A tryptophan on one of its helices is the most distinctive residue of this site on the Mrr-like N-terminal domain of a restriction system protein from the Bacteroidota/Chlorobiota group. Other aromatic rings lie nearby, bordered by lysines and arginines.

The target: MHQELPKFHETFNPILEILSNGEVIHTRVMQKRVIEKYYAHLPKELLEETTKSGENLINNRIAWGKSYLKKGGYIHYPSRGNVQITEKGIAQKNTFKFK

The starting design, a 70-residue minibinder: QDELFKLLINAPKASIEEIRRMYRIALENGVDPDEYQDEFGALFSDDDYEDDDEIVTSFLRALYNKIKSQ

A model of the two together, with the target as the first chain:
């Protein structure tokens, strides 16, 4: 039985769910909440894995998910470092099941 | 497939469905977008959020070029 980090596009729905109450939160808070709710079952070794440059890998995967969601208009950045779901993001929430 | 990448690179917005299709196309062409993005993501410092659209577009260009060079 394999356990592995999420693909970047598998983080879309977790991100939208964390942001679904409409709260403005800092990106680091969003990443922490996504990991705590959706990825806490993963082995500690995977959660602590880093890129060659030393960035935390799962945080990096979530950051890519965030950036694509922003490009799609599902979230926006009301201020530096902060994220919030858009009306488009709310409509999209729970429409994906990873298949 | 060239058309999807050109659309994603040039359009101001990209849907979740288009991104998932891009992912599948990259894998079919022997390129794992996660593996490539993992080392590209050093650009996501806490202070660089204003450039996310450019970072995504730059990655999509790099990914497209990688696929075409295969």
């Amino acid at each position: 039985m394999h356990q592995e980090l999420p693909k970047f596009h598998e983080t879309f729905n977790p991100i939208l769910e964390i942001l679904s109450n409409g709260e403005v939160i800092h990106t680091r808070v969003m990443q922490k909440r996504v990991i705590e709710k959706y990825y806490a079952h993963l082995p500690k070794e995977l959660l602590e894995e880093t890129t060659k440059s030393g960035e935390n890998l799962i945080n990096n995967r979530i950051a890519w998910g965030k950036s694509y969601l922003k490009k799609g208009g599902y979230i926006h950045y009301p201020s530096r470092g902060n994220v919030q779901i858009t009306e488009k993001g709310i409509a999209q929430k729970n429409t994906f099941k990873f298949k | 497939q060239d058309e999807l990448f050109k659309l994603l690179i040039n359009a101001p917005k990209a849907s979740i469905e288009e991104i998932r299709r891009m992912y599948r196309i990259a894998l079919e062409n022997g390129v794992d977008p996660d593996e490539y993005q993992d080392e590209f993501g050093a650009l996501f410092s806490d202070d660089d959020y204003e450039d996310d659209d450019e970072i995504v577009t730059s990655f999509l260009r790099a990914l497209y070029n990688k696929i075409k060079s295969q």

All structures and effects on binding described here were computed, and none was measured. Each variant altered the binder and was compared with the template, the best design up to that point.

The first variant changed isoleucine 55 to methionine and phenylalanine 59 to tryptophan, both helix 4 residues resting on the target's Trp64. Predicted affinity decreased sharply. The variant could not be placed reliably, so crowding around the tryptophan is only a guess.

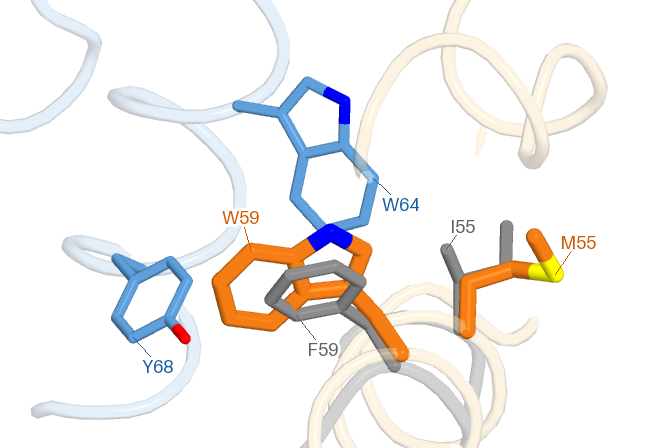
Isoleucine 55 to methionine and phenylalanine 59 to tryptophan near Trp64 and Tyr68, with old side chains gray, new ones orange and target residues blue. In every panel, a dashed line is a polar contact in that particular model; the text follows the consensus of the predictions, so the two can differ.

Next came isoleucine 19 to valine and aspartate 34 to glutamate. Ile19, in helix 2, lay against target Phe8, Phe12 and Tyr68; Asp34, in helix 3, touched Lys7, hydrogen-bonded to the Phe8 backbone and formed a salt bridge with Arg61. The modelled interaction got much weaker. Valine made no lasting contact, and glutamate gave up Arg61 while bonding to His9. Either loss could be responsible.

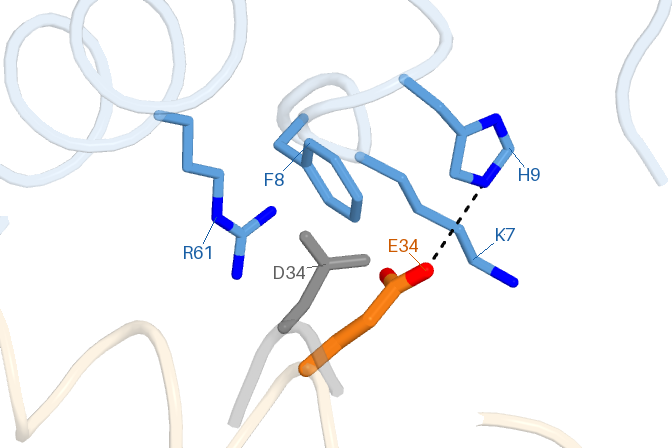
Aspartate 34 to glutamate, with target Lys7, Phe8, His9 and Arg61.

Aspartate 46 to threonine, at a loop position salt-bridged to target Arg28, was paired with isoleucine 55 to valine, beside Trp64. The pair was computed to be strongly unfavorable. Valine still reached Trp64, but threonine only grazed Ala63 and Lys66, which suggests that the missing charge pair contributed.

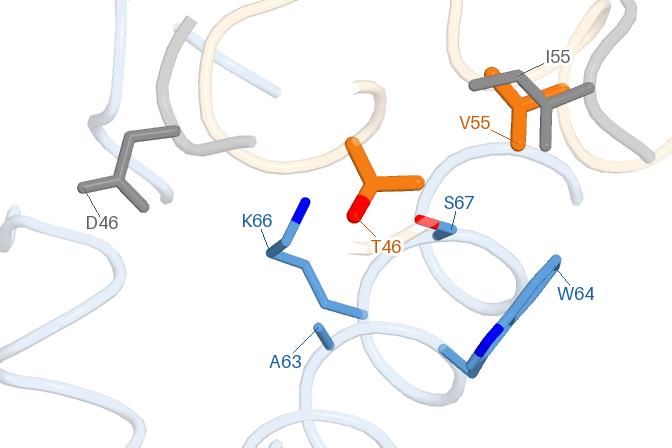
Aspartate 46 to threonine and isoleucine 55 to valine near target Ala63, Trp64, Lys66 and Ser67, with the old binder overlaid on the new pose.

In helix 3, glutamate 39 to isoleucine accompanied phenylalanine 40 to leucine. Glu39 had hydrogen-bonded to the backbone of target Lys52, and Phe40 had leaned on Trp64. Predicted affinity decreased steeply, and no trustworthy arrangement emerged to show why.

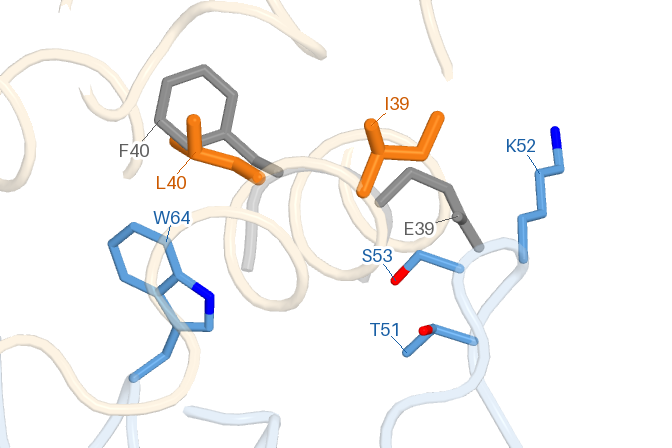
Glutamate 39 to isoleucine and phenylalanine 40 to leucine, with target Thr51, Lys52, Ser53 and Trp64.

Glutamine 37 to histidine altered a helix 3 residue nestled among target Phe8, Trp64 and Tyr68, with hydrogen bonds to the latter two. The modelled interaction became far weaker. Histidine touched all three rings but lost the Trp64 bond, and binder Glu39 let go of Lys52. These small differences do not readily explain so large an effect.

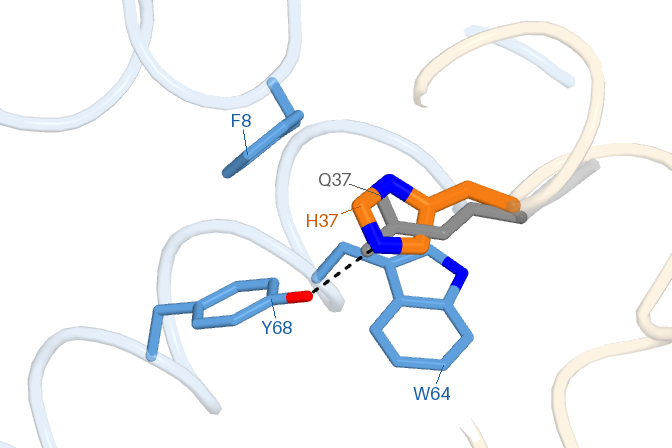
Glutamine 37 to histidine, with target Phe8, Trp64 and Tyr68.

Aspartate 38 to glutamine came with tyrosine 49 to aspartate. Asp38, in helix 3, engaged target Leu57, Asn60 and Arg61, while the loop residue Tyr49 lay on Gly81. Predicted affinity increased, and this variant became the template. Gln38 kept only Leu57, Asp49 settled against Tyr77, and binder Ala42 reached Trp64. An acid may suit the loop's surroundings near target Lys66 and Arg80, though neither change can be credited alone.

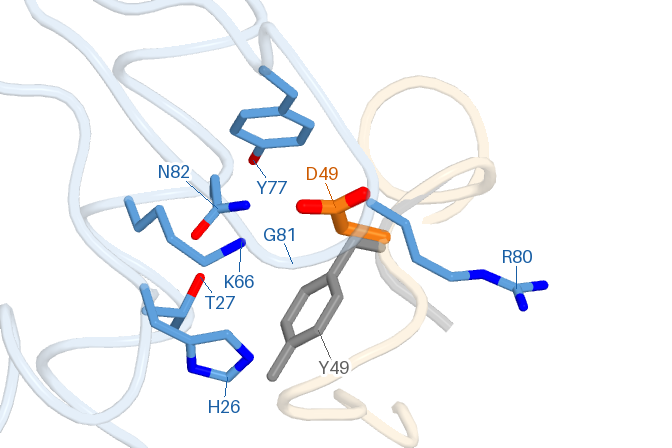
Tyrosine 49 to aspartate, with target residues including Lys66, Tyr77, Arg80 and Gly81.

The following variant combined isoleucine 19 to phenylalanine, against the target's Phe8, Phe12 and Tyr68, with aspartate 48 to glutamate, in a loop just brushing Arg80. It was computed to be highly unfavorable. The new ring added His9 to its contacts, but binder Arg20 lost that histidine, and Asp49 lost Tyr77. The ring may have been too bulky.

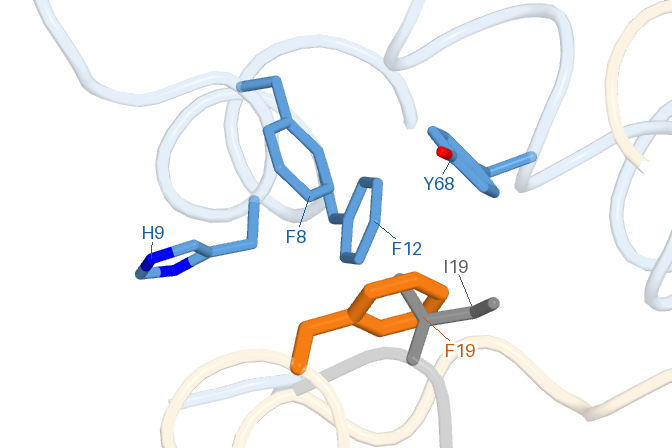
Isoleucine 19 to phenylalanine, with target Phe8, His9, Phe12 and Tyr68.

Aspartate 34 to tyrosine and aspartate 49 to isoleucine replaced the binder's partners for Arg61 and Tyr77, respectively. The modelled interaction weakened greatly. Tyrosine lay along target Lys7, Phe8 and His9 without the salt bridge, and isoleucine found no stable partner. Removing two acids probably suited this basic surface poorly.

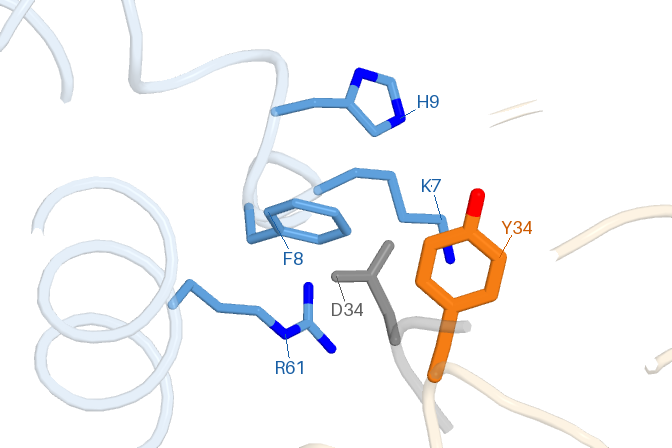
Aspartate 34 to tyrosine, with target Lys7, Phe8, His9 and Arg61.

Isoleucine 16 to threonine concerned a helix 2 residue tucked among target Phe12, Leu69, Tyr74 and Gln92. There was a large decrease in predicted affinity. Threonine touched Lys97 and Phe98 instead, presumably being too small and polar for the largely hydrophobic pocket.

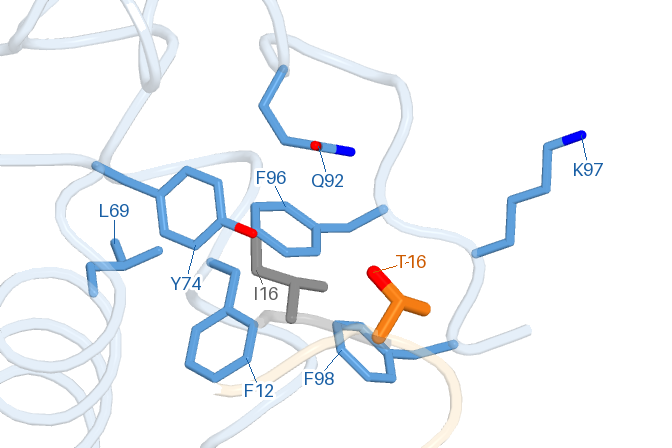
Isoleucine 16 to threonine, with target residues including Phe12, Leu69, Tyr74, Lys97 and Phe98.

Alanine 14 to valine enlarged a loop residue that only skimmed target Lys71, Gly72 and Tyr74. The modelled interaction got stronger, and the change was carried into the template. Valine packed against Lys71, as did binder Asp53. The extra methyl groups probably covered the hydrocarbon part of the lysine side chain.

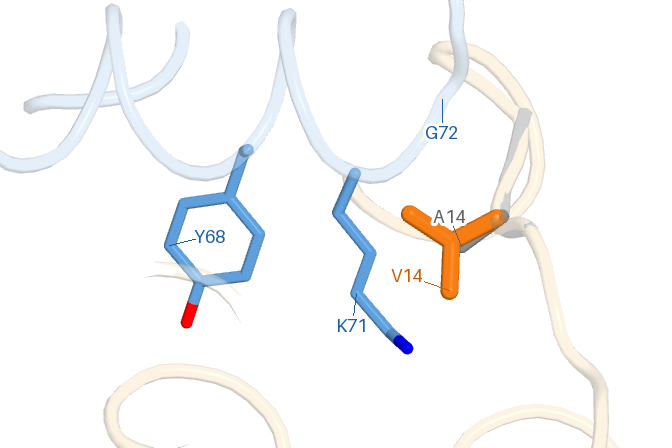
Alanine 14 to valine, with target Tyr68, Lys71 and Gly72.

Tyrosine 23 to glutamine was tested with aspartate 46 to glycine. Tyr23, in helix 2, covered target Lys7, Phe8 and His9, while Asp46 held His26 and Arg28. Predicted affinity decreased. Glutamine no longer reached Lys7 and glycine held nothing, so reduced packing and the lost salt bridge are both plausible causes.

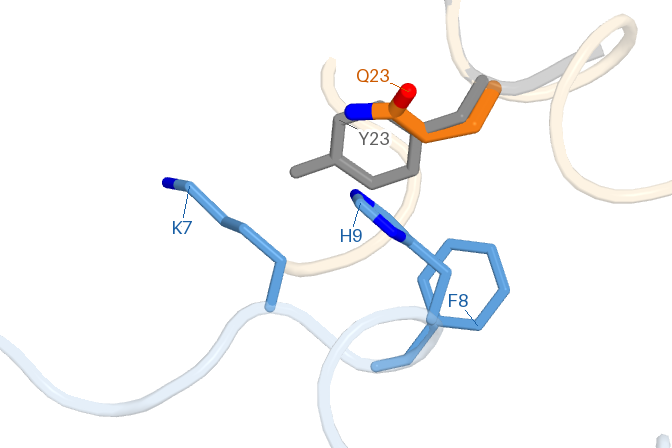
Tyrosine 23 to glutamine, with target Lys7, Phe8 and His9.

Glutamine 37 to tryptophan affected the residue that now touched target Phe8 and Trp64 and hydrogen-bonded to Tyr68. This was computed to be very unfavorable. The indole met Trp64 and Tyr68 but lost Phe8 and the hydrogen bond, and binder Ala42 left Trp64, perhaps because the ring needed too much room.

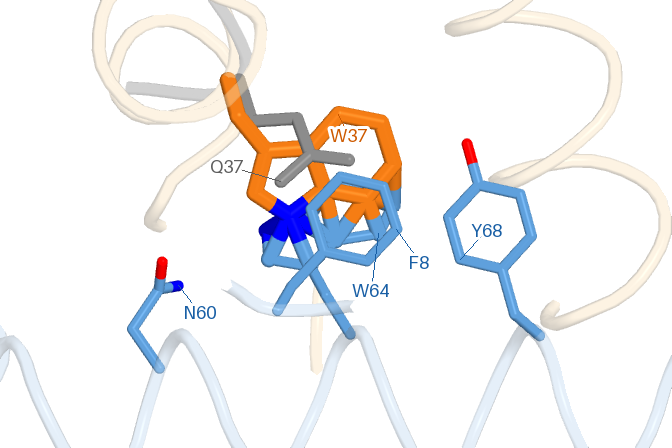
Glutamine 37 to tryptophan, with target Phe8, Asn60, Trp64 and Tyr68.

Valine 14 to isoleucine, beside target Lys71, was combined with glutamine 37 to histidine, among the aromatic rings. Predicted affinity was essentially unchanged, and the template stayed. Isoleucine kept Lys71 and added a backbone hydrogen bond to it, while histidine preserved the Tyr68 bond. The earlier cost of histidine apparently depended on the surrounding sequence.

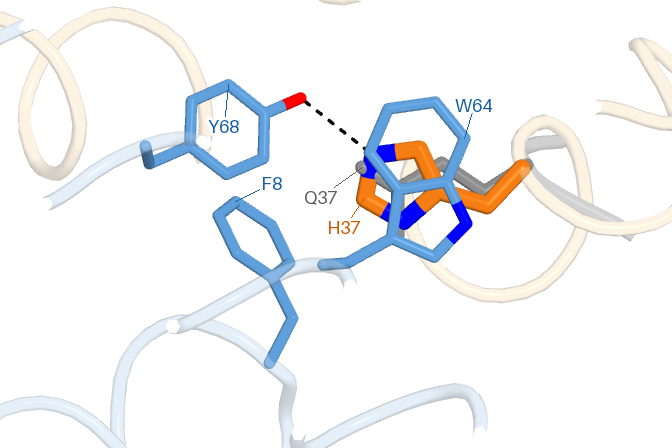
Glutamine 37 to histidine, with target Phe8, Trp64 and Tyr68.

Phenylalanine 44 to isoleucine changed a loop residue lying across target Ala63, Trp64 and Ser67. The effect was computed to be about neutral, and the change was not kept. Isoleucine retained Ala63 and Trp64, suggesting that an aliphatic side chain could serve here too.

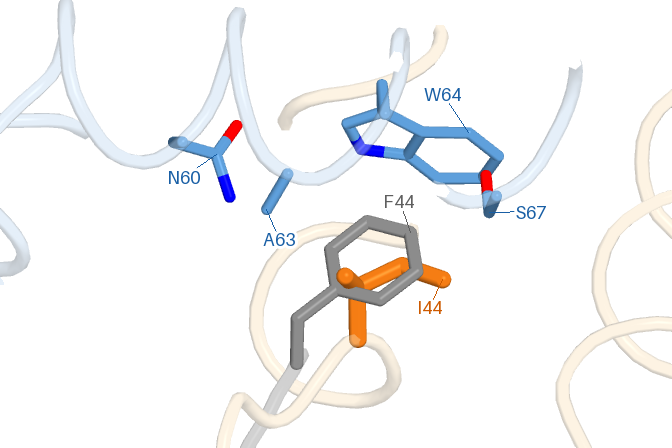
Phenylalanine 44 to isoleucine, with target Asn60, Ala63, Trp64 and Ser67.

Arginine 24 to tyrosine, at a helix 2 position with no regular partner, was joined to glutamine 37 to histidine, next to target Phe8 and Trp64. The modelled interaction held roughly level, leaving the template in place. Histidine again bonded to Tyr68. Tyrosine reached His9, but binder Arg20 lost its bond there, possibly offsetting the gain.

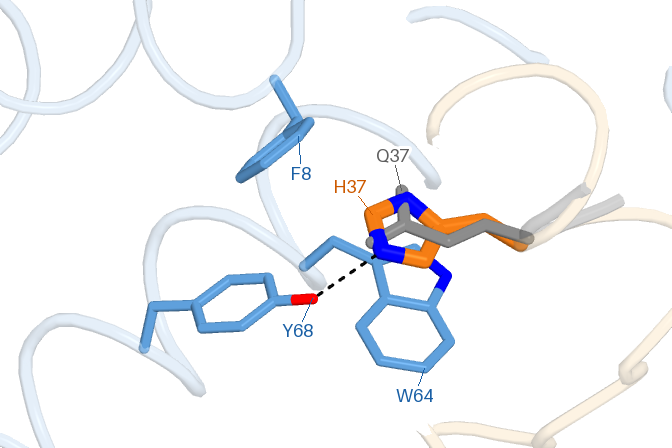
Glutamine 37 to histidine, with target Phe8, Trp64 and Tyr68.

Aspartate 34 to alanine trimmed the side chain that linked target Arg61 and the Phe8 backbone. Predicted affinity decreased. Alanine touched Lys7 and Phe8 but made neither polar link, and a new salt bridge from binder Asp32 to Lys7 did not make up the difference. Every replacement at position 34 lost Arg61, which suggests that aspartate had the appropriate charge and reach.

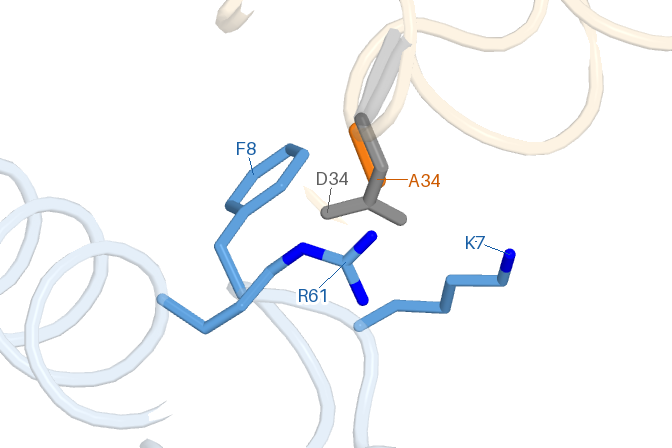
Aspartate 34 to alanine, with target Lys7, Phe8 and Arg61.

Leucine 43 to lysine involved a loop residue in glancing contact with target Ser53 and Glu55. Predicted affinity hardly moved, and leucine was retained. Lysine formed no lasting contact, even with Glu55, so the position probably contributed little.

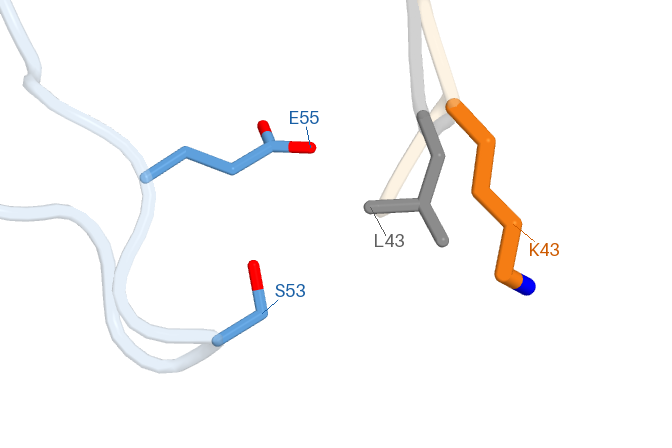
Leucine 43 to lysine, with target Ser53 and Glu55.

Glutamine 37 to glutamate put a charge on the residue that lay against target Phe8 and Trp64 and bonded to Tyr68. The modelled interaction got much weaker. Glutamate kept the packing and gained a backbone hydrogen bond with Trp64, but lost Tyr68. Burying a carboxylate among aromatic rings was probably costly.

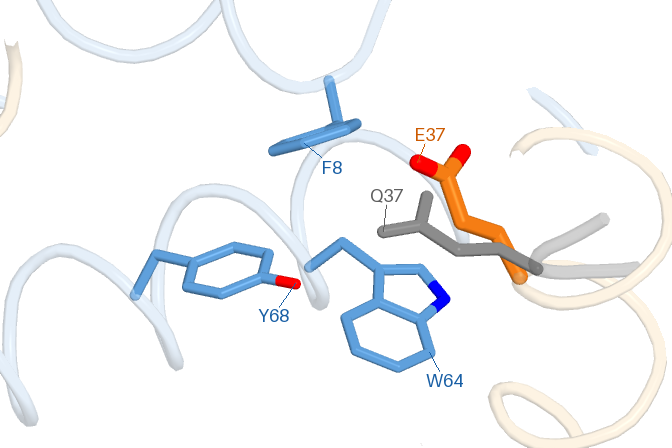
Glutamine 37 to glutamate, with target Phe8, Trp64 and Tyr68.

Proline 12 to tryptophan was made with aspartate 49 to glutamate, both in loops. Pro12 had a backbone hydrogen bond with target Lys71; Asp49 touched Tyr77 and bonded to the Gly81 backbone. The combination was computed to be unfavorable. Neither newcomer stayed in contact with the target, so either may have disturbed the fit of its loop.

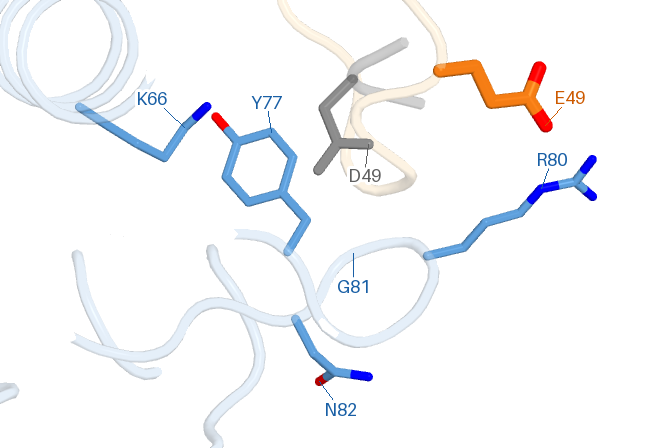
Aspartate 49 to glutamate, with target Lys66, Tyr77, Arg80, Gly81 and Asn82.

The best design carried alanine 14 to valine, aspartate 38 to glutamine and tyrosine 49 to aspartate. Its interface was modelled with confidence, and its predicted affinity exceeded that of the start.

Its sequence: QDELFKLLINAPKVSIEEIRRMYRIALENGVDPDEYQQEFGALFSDDDDEDDDEIVTSFLRALYNKIKSQ

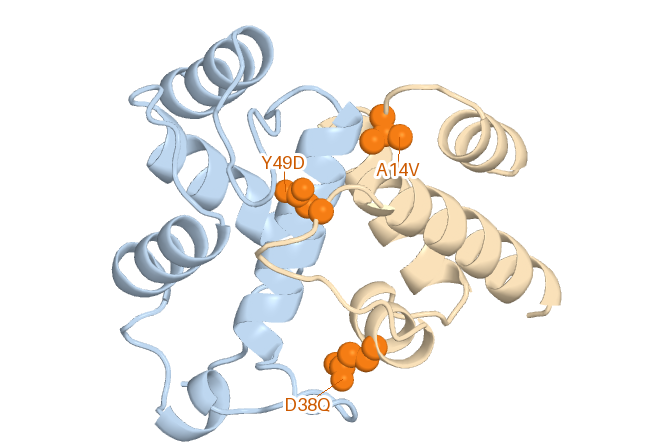
The whole final complex, with the target pale blue, the binder pale orange and side chains that differ from the start as orange spheres.

For this target, the predictions favor a hydrophobic center with an acidic rim. Binder Phe40, Ile55 and Phe59 surround target Trp64, along with position 44, where phenylalanine or isoleucine serves. Ile16 fills the pocket by target Phe12 and Tyr74, Ile19 and Tyr23 cover Phe8, and a branched hydrophobic residue at 14 suits Lys71. Binder position 37 favors a neutral side chain that hydrogen-bonds to Tyr68: glutamine, or histidine in some backgrounds.

At the rim, the predictions favor binder aspartates at 34 for Arg61, at 46 for Arg28 and at 49 near Tyr77, although the evidence for 46 and 49 comes from paired changes. Binder Asp52 and Asp53 pair with Lys66 and Lys70 but were never varied. The changes to avoid are a small polar residue at 16, tryptophan or glutamate at 37, and loss of Asp34. Less certainly, the predictions also argue against resizing Ile19 or altering residues 40, 55 and 59 around the target's tryptophan.